Target, an ArsR-family transcriptional regulator from Acidobacteriota (possibly a single domain of it): MAHAALSLDRFLHAIADPTRRRILCALREKGGCSLDKETGLCASDIEQRVKLAQPTVSHHMRILEKAGVVEAKREGHWRWYRRNEKLIAEMMRGLKGQL

Starting antibody Fv: VH: EVQLVESGGGLVQPGGSLRLSCAASGLTDDEDYESWVRQAPGKGLEWVSVFDDDGKTYNADSVKGRFTISRDNSKNTLYLQMNSLRAEDTAVYYCARINSAFPKIVWGQGTTVTVSS VL: DIQMTQSPSSLSASVGDRVTITCRASQSIGRKLNWYQQKPGKAPKLLIYAASRLQSGVPSRFSGSGSGTDFTLTISSLQPEDFAIYYCQEDTLINGIPTFGPGTKVDIK

In silico complex, binder last:
């Protein structure tokens, strides 16, 4: 109960920002990844879609990652981000149940 | 934009020690990979030490037990402590910083280490 | 550990020529391979990452291909500024230390 409430609060904080919601929308794109991944984007791909400087994108991605809303994946030194669709769906169901 | 400047190279006798520094300016990420890469005169590139994004360190077999990579976050500076230097350690030493999420790598201009009698 | 080889060790070509450089890994590395360019007295410059992805700011005449053990860097129309040594580099992070190939020197005739 307490852990579920804290997870929902973290989730809500993570998505409250309009820029972070725009990033999450961009991450739905299929086939746009600079690493040729079917889903997800590198941070440079995100920068291009949301028109923000690298430090600002890095800041938002850290918040989303700490909340579990996105996952960082790796291939060698290089990484890309994907939406955590399972967590997003779970949190949206939880929110609906509390309203 | 991140810029890297190496220092601490010089002439040293075999068995001696040097500490190289790599000062970073601009916006850096604590989760970047940081490295030392060397190039002996007329030779190819060799990756010698790594400070990874989890804070773990690695050394190439050629320098294991003699070189130690470290970082001072308060000064945004990477170090390479080189002990028991040998003639084959003579090289230009570059520091490199990898931002894995923005596929890019930034290099310093290099510092020269010469190990000779 | 992974041994990297490159072929040829050097080549001479004219401006406008198509240049192909190959790199072979001693075991499969998937697509975990980068290509670097180095000019005399300068630090290396990343050209290609993840075998085939062009780094930002690199001219489109550069391309990379391959996976597994065999990889190719192609310059579709050689330019005077492409005089350099080209290195492949495996990116598996096995043992934490990447390995460079021995390099390929490209000279203009």
């Amino acid at each position: 109960m307490a852990h579920a409430a804290l997870s929902l609060d973290r989730f809500l904080h993570a998505i409250a920002d309009p820029t972070r919601r725009r990033i999450l929308c961009a991450l739905r794109e299929k086939g746009g990844c600079s690493l040729d991944k079917e889903t997800g984007l590198c941070a440079s791909d995100i920068e291009q879609r949301v028109k923000l400087a690298q430090p600002t994108v890095s800041h938002h991605m850290r918040i989303l990652e700490k909340a579990g809303v996105v996952e960082a994946k790796r291939e060698g030194h290089w990484r890309w981000y994907r939406r955590n669709e399972k967590l997003i769906a779970e949190m949206m169901r939880g929110l609906k149940g509390q309203l | 934009e991140v810029q890297l400047v190496e220092s601490g190279g010089g002439l040293v006798q075999p068995g001696g020690s040097l500490r190289l520094s790599c000062a970073a300016s601009g916006l850096t990420d604590d989760e970047d990979y940081e490295s030392w890469v060397r190039q002996a005169p007329g030779k190819g590139l060799e990756w010698v030490s790594v400070f990874d994004d989890d804070g773990k360190t690695y050394n190439a077999d050629s320098v294991k037990g003699r070189f130690t990579i470290s970082r001072d976050n308060s000064k945004n500076t990477l170090y390479l402590q080189m002990n028991s230097l040998r003639a084959e350690d003579t090289a230009v030493y570059y520091c490199a910083r990898i931002n894995s999420a923005f596929p890019k790598i930034v290099w310093g201009q290099g510092t020269t280490v010469t190990v000779s009698s | 550990d992974i041994q990297m080889t490159q072929s040829p060790s050097s080549l001479s070509a004219s401006v406008g020529d198509r240049v192909t450089i190959t790199c072979r890994a001693s075991q499969s590395i998937g697509r975990k391979l980068n290509w670097y360019q180095q000019k005399p007295g300068k630090a290396p410059k990343l050209l290609i990452y993840a075998a085939s992805r062009l780094q930002s700011g690199v001219p489109s005449r550069f391309s990379g291909s391959g996976s597994g053990t065999d990889f190719t860097l192609t310059i579709s129309s050689l330019q005077p500024e492409d005089f350099a040594i080209y290195y492949c580099q495996e990116d598996t992070l096995i043992n934490g230390i990447p390995t460079f190939g021995p390099g390929t020197k490209v000279d203009i005739k």

The site combined a helical face, including Ala43, Gln54, Val57, Ser58 and Arg62, with a strand-loop-strand segment from Arg74 to Tyr81 and a loop around Ser34. Heavy- and light-chain residues carry the prefixes H: and L:, target residues carry none, and numbering is sequential along each chain. All structures and binding effects described here were predicted by a model, and none was measured. Each round was built on and compared with the working design, the best one up to that point.

Round 1 tested H:Leu27Ala + L:Arg53Lys. The CDR-H1 leucine had rested on Pro55, while the CDR-L2 arginine had lain along Ser34 to Asp36, hydrogen-bonding to the Ser34 backbone and pairing with Asp36. The pair was predicted to be neutral and was not kept. The alanine made no steady contact and the lysine touched only Ser34, suggesting that the lost peripheral contacts contributed little.

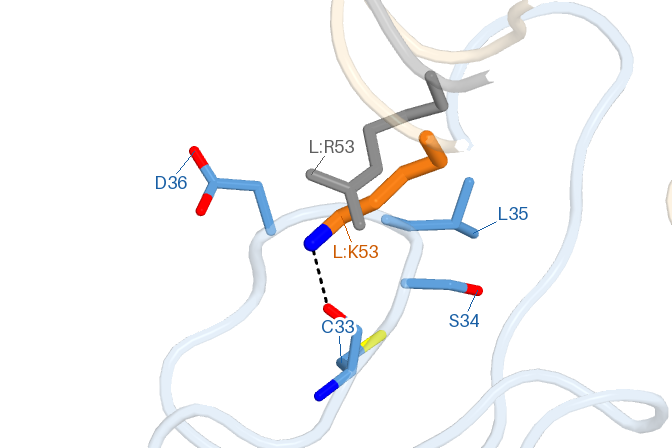
L:Arg53Lys beside Ser34, Leu35 and Asp36, with the old side chain gray, the new one orange and target residues blue. Here and below, any dashes link polar atoms that lie close in one sampled model; only those that persist from model to model count as bonds in the text.

Round 2 introduced H:Glu31Tyr + H:Ala101Gln. The glutamate had formed a salt bridge with Arg79, and the CDR-H3 alanine had touched Tyr81 and made a backbone hydrogen bond with Ala43. Computed binding went up, and this became the working design. H:Tyr31 had no steady contact here, though later models placed it against Arg79. H:Gln101 packed on Ala43 and hydrogen-bonded to Ser58 and Tyr81. An amide bridging two hydroxyls plausibly helped, but neither substitution was tested alone.

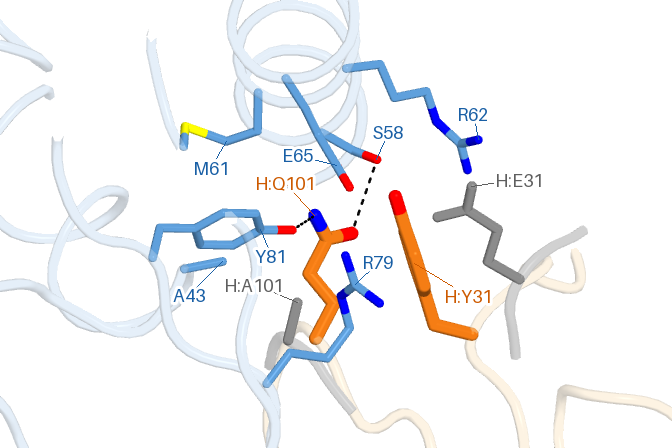
H:Ala101Gln and H:Glu31Tyr with Ala43, Ser58, Arg79 and Tyr81.

In round 3, H:Phe102Asn + L:Leu93Asn replaced a ring lying on Ala43, Gln54, Val57 and Ser58, and a CDR-L3 leucine covering Gly76 and His77. The variant scored far below the working design and was discarded. The model could not place it reliably on the target, perhaps because small polar amides could not replace the nonpolar packing at one or both positions.

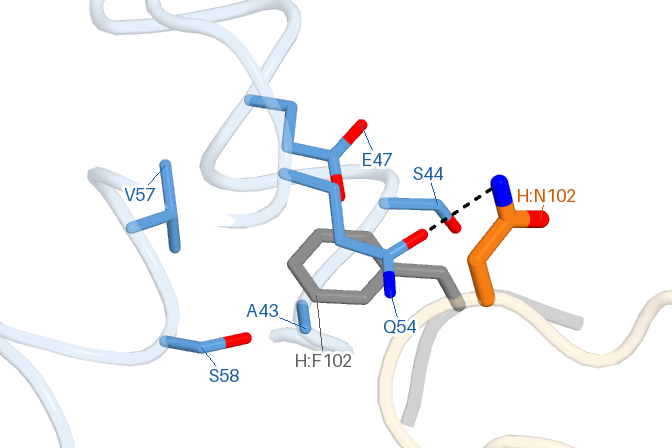
H:Phe102Asn near Ala43, Gln54, Val57 and Ser58.

Round 4 combined H:Phe102His + L:Asp91Met. The phenylalanine had occupied the same helical patch, and the CDR-L3 aspartate had hydrogen-bonded to Trp78 and to both the backbone and side chain of His77. By the model, this variant was much less likely to bind, and it was dropped. No credible complex emerged. Histidine is smaller and more polar than phenylalanine, and methionine lacks the aspartate's oxygens, so either could have been responsible.

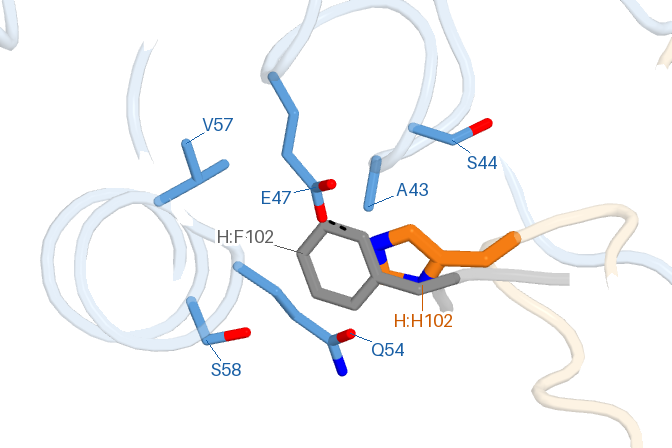
H:Phe102His near Ala43, Gln54 and Val57.

The substitutions in round 5 were H:Ser100Ala + L:Lys32Asp. The serine had packed on Arg79 and bonded to it backbone to backbone, and the CDR-L1 lysine had formed a salt bridge with Glu75. The result scored above the working design and replaced it. H:Ala100 retained the backbone bond, which needs no hydroxyl, while L:Asp32 put a like charge near Glu75. These contacts did not explain the gain.

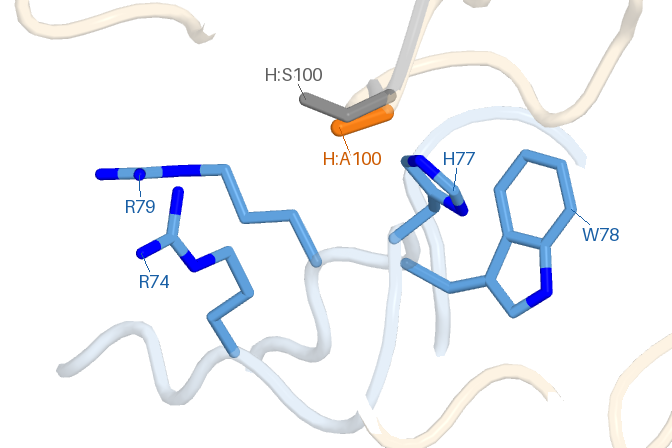
H:Ser100Ala beside Trp78 and Arg79.

Round 6 tested H:Gln101Tyr alone, replacing the amide that had linked Ser58 and Tyr81. It was predicted to be strongly deleterious and was rejected. The tyrosine kept a backbone bond with Ala43 but lay against Ala72, Arg79 and Tyr81, making neither side-chain hydrogen bond. H:Tyr31 and H:Tyr33 also lost their packing on Arg79 and Arg74, respectively. The ring was probably too bulky to follow the glutamine's path.

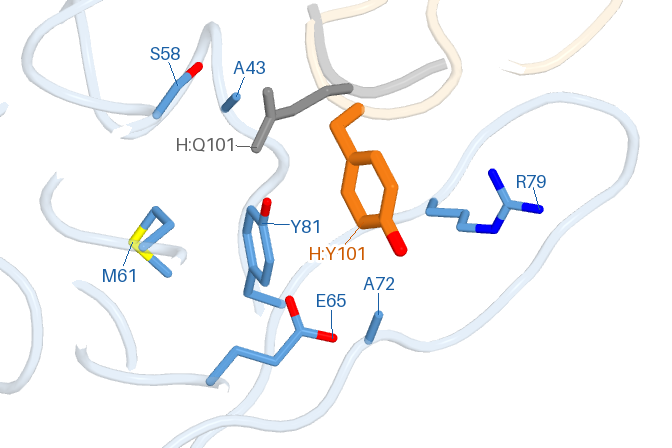
H:Gln101Tyr among Ala43, Ser58, Ala72, Arg79 and Tyr81.

Round 7 made L:Ile97Val at a CDR-L3 position with no steady target contact. Computed binding was essentially unchanged, and the isoleucine stayed. The valine also lay clear of the target, presumably making the loss of a methyl group unimportant.

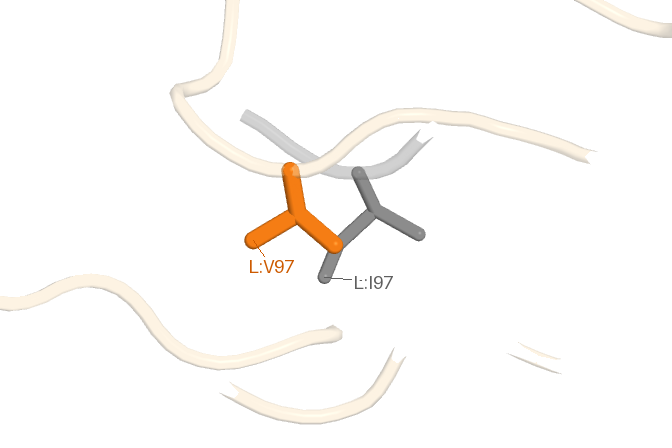
L:Ile97Val, with no target residue close enough to be drawn.

In round 8, H:Asn99Ala + L:Pro98Thr altered residues that had only grazed Trp78 and His77, respectively. Computed binding fell sharply, so neither was retained. The alanine lost its contact and the threonine still brushed His77. Elsewhere, H:Gln101 stopped packing on Ser58 and both CDR-H1 tyrosines lost their packing on arginines. One or both original residues may have held the CDR3 loops in shape.

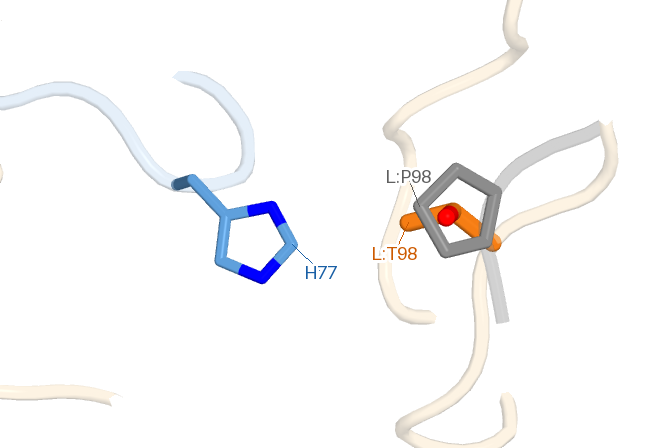
L:Pro98Thr next to His77.

Round 9 paired H:Tyr33Ile + H:Phe102Asn. The tyrosine had hydrogen-bonded to Arg74 and packed on it and His77, while the phenylalanine had covered the patch around Val57. This variant scored far below the working design and was set aside. It had no dependable placement on the target. Removing two aromatic rings and a hydroxyl probably cost too much contact, although their shares could not be separated.

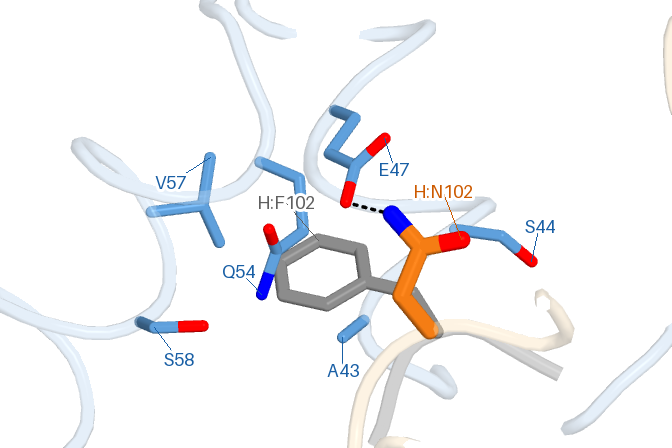
H:Phe102Asn facing Ala43, Ser44, Gln54, Val57 and Ser58.

Round 10 examined H:Gln101Glu + L:Leu93Pro, changing the partner of Ser58 and Tyr81 and the leucine over Gly76 and His77. The model rated the variant much less likely to bind, and it was not adopted. The glutamate preserved the glutamine's hydrogen bonds, whereas the proline touched only Gly76, and the salt bridge from H:Asp30 to Arg62 disappeared. The cost may have come from burying a charge, uncovering His77 or constraining CDR-L3.

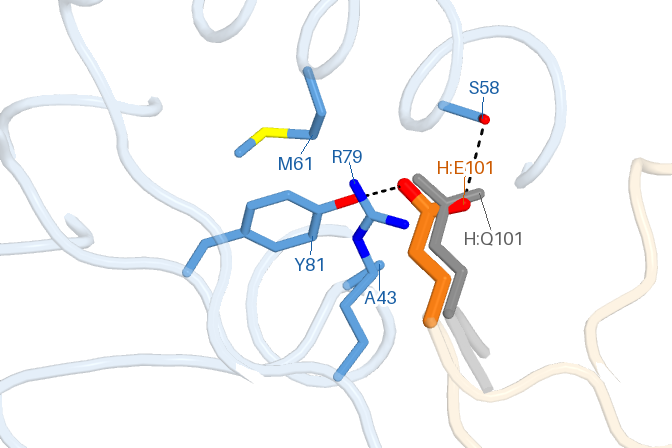
H:Gln101Glu with Ala43, Ser58 and Tyr81.

Round 11 applied L:Asp91Ile + L:Leu93Trp to two residues that had lain against Gly76 and His77, the aspartate also bonding to His77 and Trp78. The pair was predicted to be severely deleterious and was discarded. No reliable binding geometry was found. Isoleucine could not supply the side-chain hydrogen bonds, and tryptophan may have crowded the target loop.

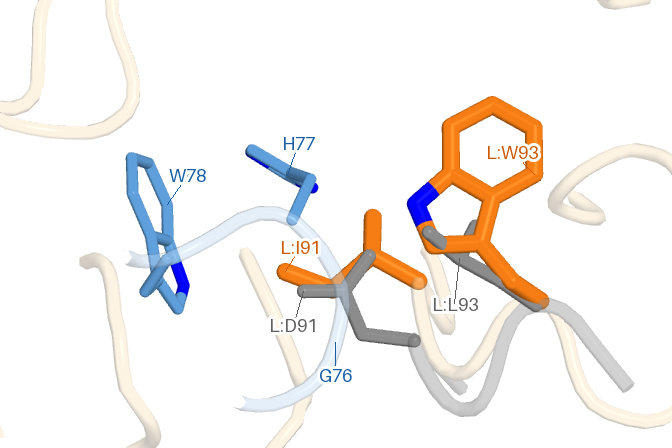
L:Asp91Ile and L:Leu93Trp beside Gly76, His77 and Trp78.

In round 12, H:Lys104Phe + L:Asp91Asn replaced a CDR-H3 lysine in marginal contact with Gln54 and Trp78, together with the aspartate bonded to His77 and Trp78. Computed binding dropped steeply, and the working design stood. The model again settled on no clear complex. The new ring may have lacked room, or the neutral amide may have been a poor stand-in for the carboxylate.

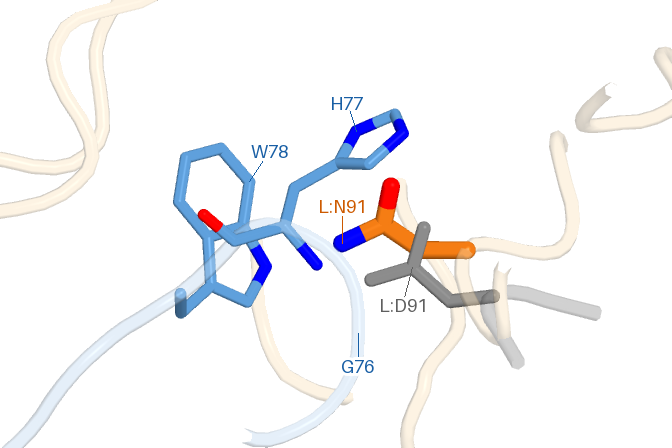
L:Asp91Asn near Gly76, His77 and Trp78.

Round 13 tested L:Asp91Asn + L:Pro98Gly, changing the same aspartate and the proline at the edge of His77. The variant scored below the working design and was not kept. The asparagine held the bonds to His77 but lost the one to Trp78, L:Asn34 stopped packing on Trp78, and the glycine made no steady contact. A looser hold on Trp78 or a more flexible loop could account for this. Since asparagine allowed a complex here, H:Lys104Phe probably contributed to the larger loss in round 12.

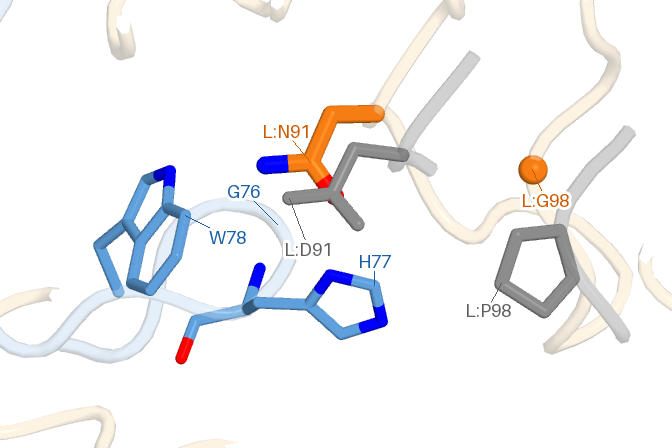
L:Asp91Asn and L:Pro98Gly with Gly76, His77 and Trp78.

Round 14 introduced L:Ile94Glu at another CDR-L3 position without a steady target contact. The substitution was predicted to be neutral and was not carried forward. The glutamate likewise found no partner, so its charge probably remained in solvent.

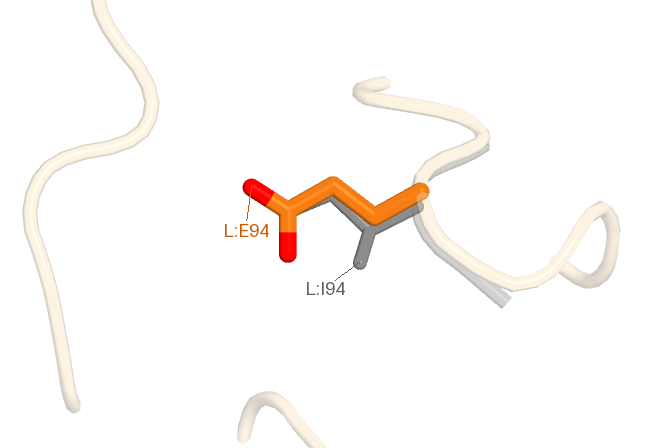
L:Ile94Glu, with no target residue near enough to be shown.

Round 15 made L:Tyr49Asn in the framework, where the tyrosine had packed on Trp78 and Trp80. By the model, the variant was more likely to bind, and it became the working design. The asparagine kept contact with Trp78 alone. A smaller side chain may have eased crowding beside the tryptophans, although no new contact accounted for the gain.

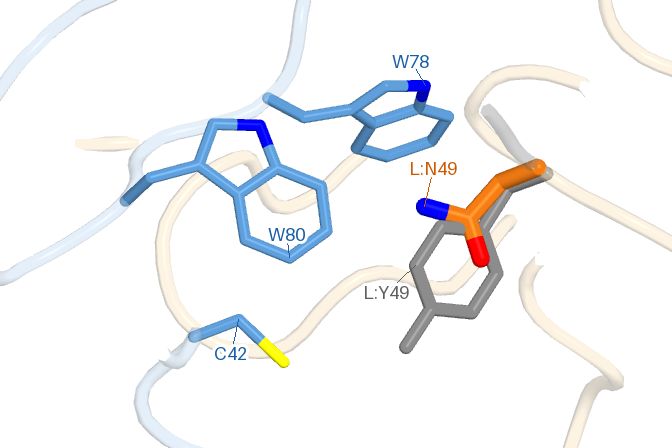
L:Tyr49Asn near Cys42, Trp78 and Trp80.

Round 16 combined H:Glu34Met + H:Lys104Ser. The glutamate had made no steady target contact, and the lysine had only skimmed Gln54 and Trp78. The pair was predicted to be beneficial and was adopted. The methionine stayed off the target and the serine just reached Trp78. L:Arg53 gained a hydrogen bond to Ser34, while the bonds from H:Gln101 to Ala43 and from L:Asn34 to Trp78 were lost. This mixed exchange gave no clear explanation, and the benefit may have arisen within the antibody.

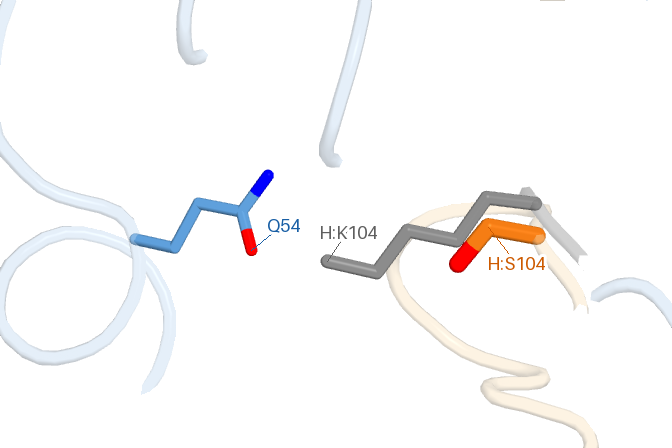
H:Lys104Ser near Gln54.

In round 17, H:Ser104Gly + L:Asn49Ser shortened two residues bordering Trp78, of which the serine had grazed it and the asparagine had packed on it. The variant scored far below the working design and was rejected. Neither replacement held a target contact. H:Ile98 also left Trp78 and H:Pro103 left Cys42, despite new salt bridges from CDR-H2 to Arg74 and Arg79. The trimming probably loosened the enclosure around Trp78.

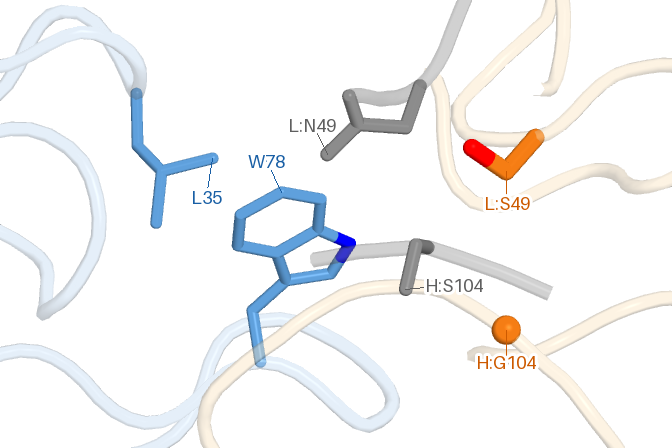
L:Asn49Ser and H:Ser104Gly with Leu35 and Trp78.

Round 18 tested L:Asp32Leu + L:Ala50Val. The aspartate, though close to Glu75, had by now acquired a hydrogen bond to the Gly76 backbone, and the CDR-L2 alanine had lightly touched Leu35 and Trp78. Computed binding went down, and the pair was dropped. The leucine packed on Glu75 and the valine on Trp80, while L:Arg53 stopped packing on Ser34. The added nonpolar contact may not have repaid the lost bond to Gly76.

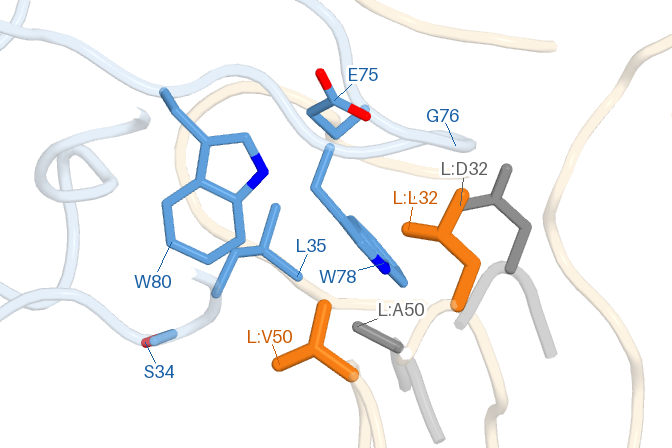
L:Asp32Leu and L:Ala50Val among Leu35, Glu75, Gly76, Trp78 and Trp80.

The best design overall came from round 16 and carried H:Glu31Tyr + H:Glu34Met + H:Ser100Ala + H:Ala101Gln + H:Lys104Ser + L:Lys32Asp + L:Tyr49Asn. It scored far above the starting antibody, with a confidently modelled interface.

Final Fv: VH: EVQLVESGGGLVQPGGSLRLSCAASGLTDDYDYMSWVRQAPGKGLEWVSVFDDDGKTYNADSVKGRFTISRDNSKNTLYLQMNSLRAEDTAVYYCARINAQFPSIVWGQGTTVTVSS VL: DIQMTQSPSSLSASVGDRVTITCRASQSIGRDLNWYQQKPGKAPKLLINAASRLQSGVPSRFSGSGSGTDFTLTISSLQPEDFAIYYCQEDTLINGIPTFGPGTKVDIK

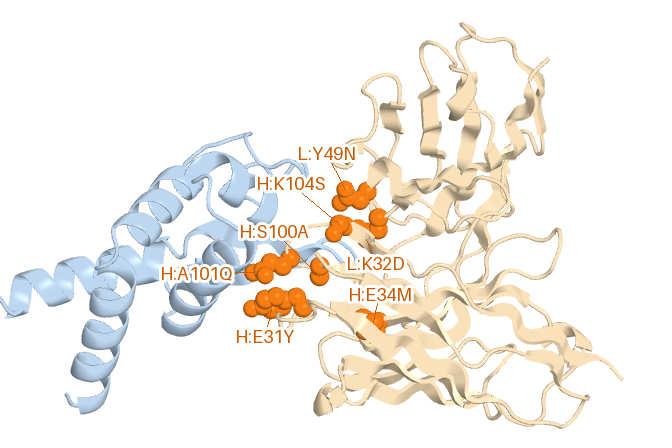
The final complex, with the target pale blue, the binder pale orange and side chains that differ from the start shown as orange spheres.

The predictions favored a binder that gripped both the helical face and the Gly76 to Trp78 segment. On the helices, they favored phenylalanine at H:102 against Ala43, Gln54 and Val57, with a neutral amide at H:101 bridging Ser58 and Tyr81. Around His77 and Trp78, they favored a hydrogen-bonding carboxylate at L:91, nonpolar packing from L:Leu93, H:Ile98 and H:Pro103, and a compact asparagine at L:49 that still reached Trp78. H:Tyr33 and H:Asp53 engaged Arg74, H:Asp30 paired with Arg62, and H:100 bound Arg79 through its backbone, for which alanine sufficed.

The model disfavored tyrosine at H:101, as well as every variant that replaced H:Phe102, L:Asp91, L:Leu93 or L:Pro98 and the joint shortening of H:Ser104 and L:Asn49. Apart from the tyrosine, these cautions rested on paired substitutions. L:94 and L:97 tolerated the changes tried, and counting salt bridges was a poor guide to predicted binding.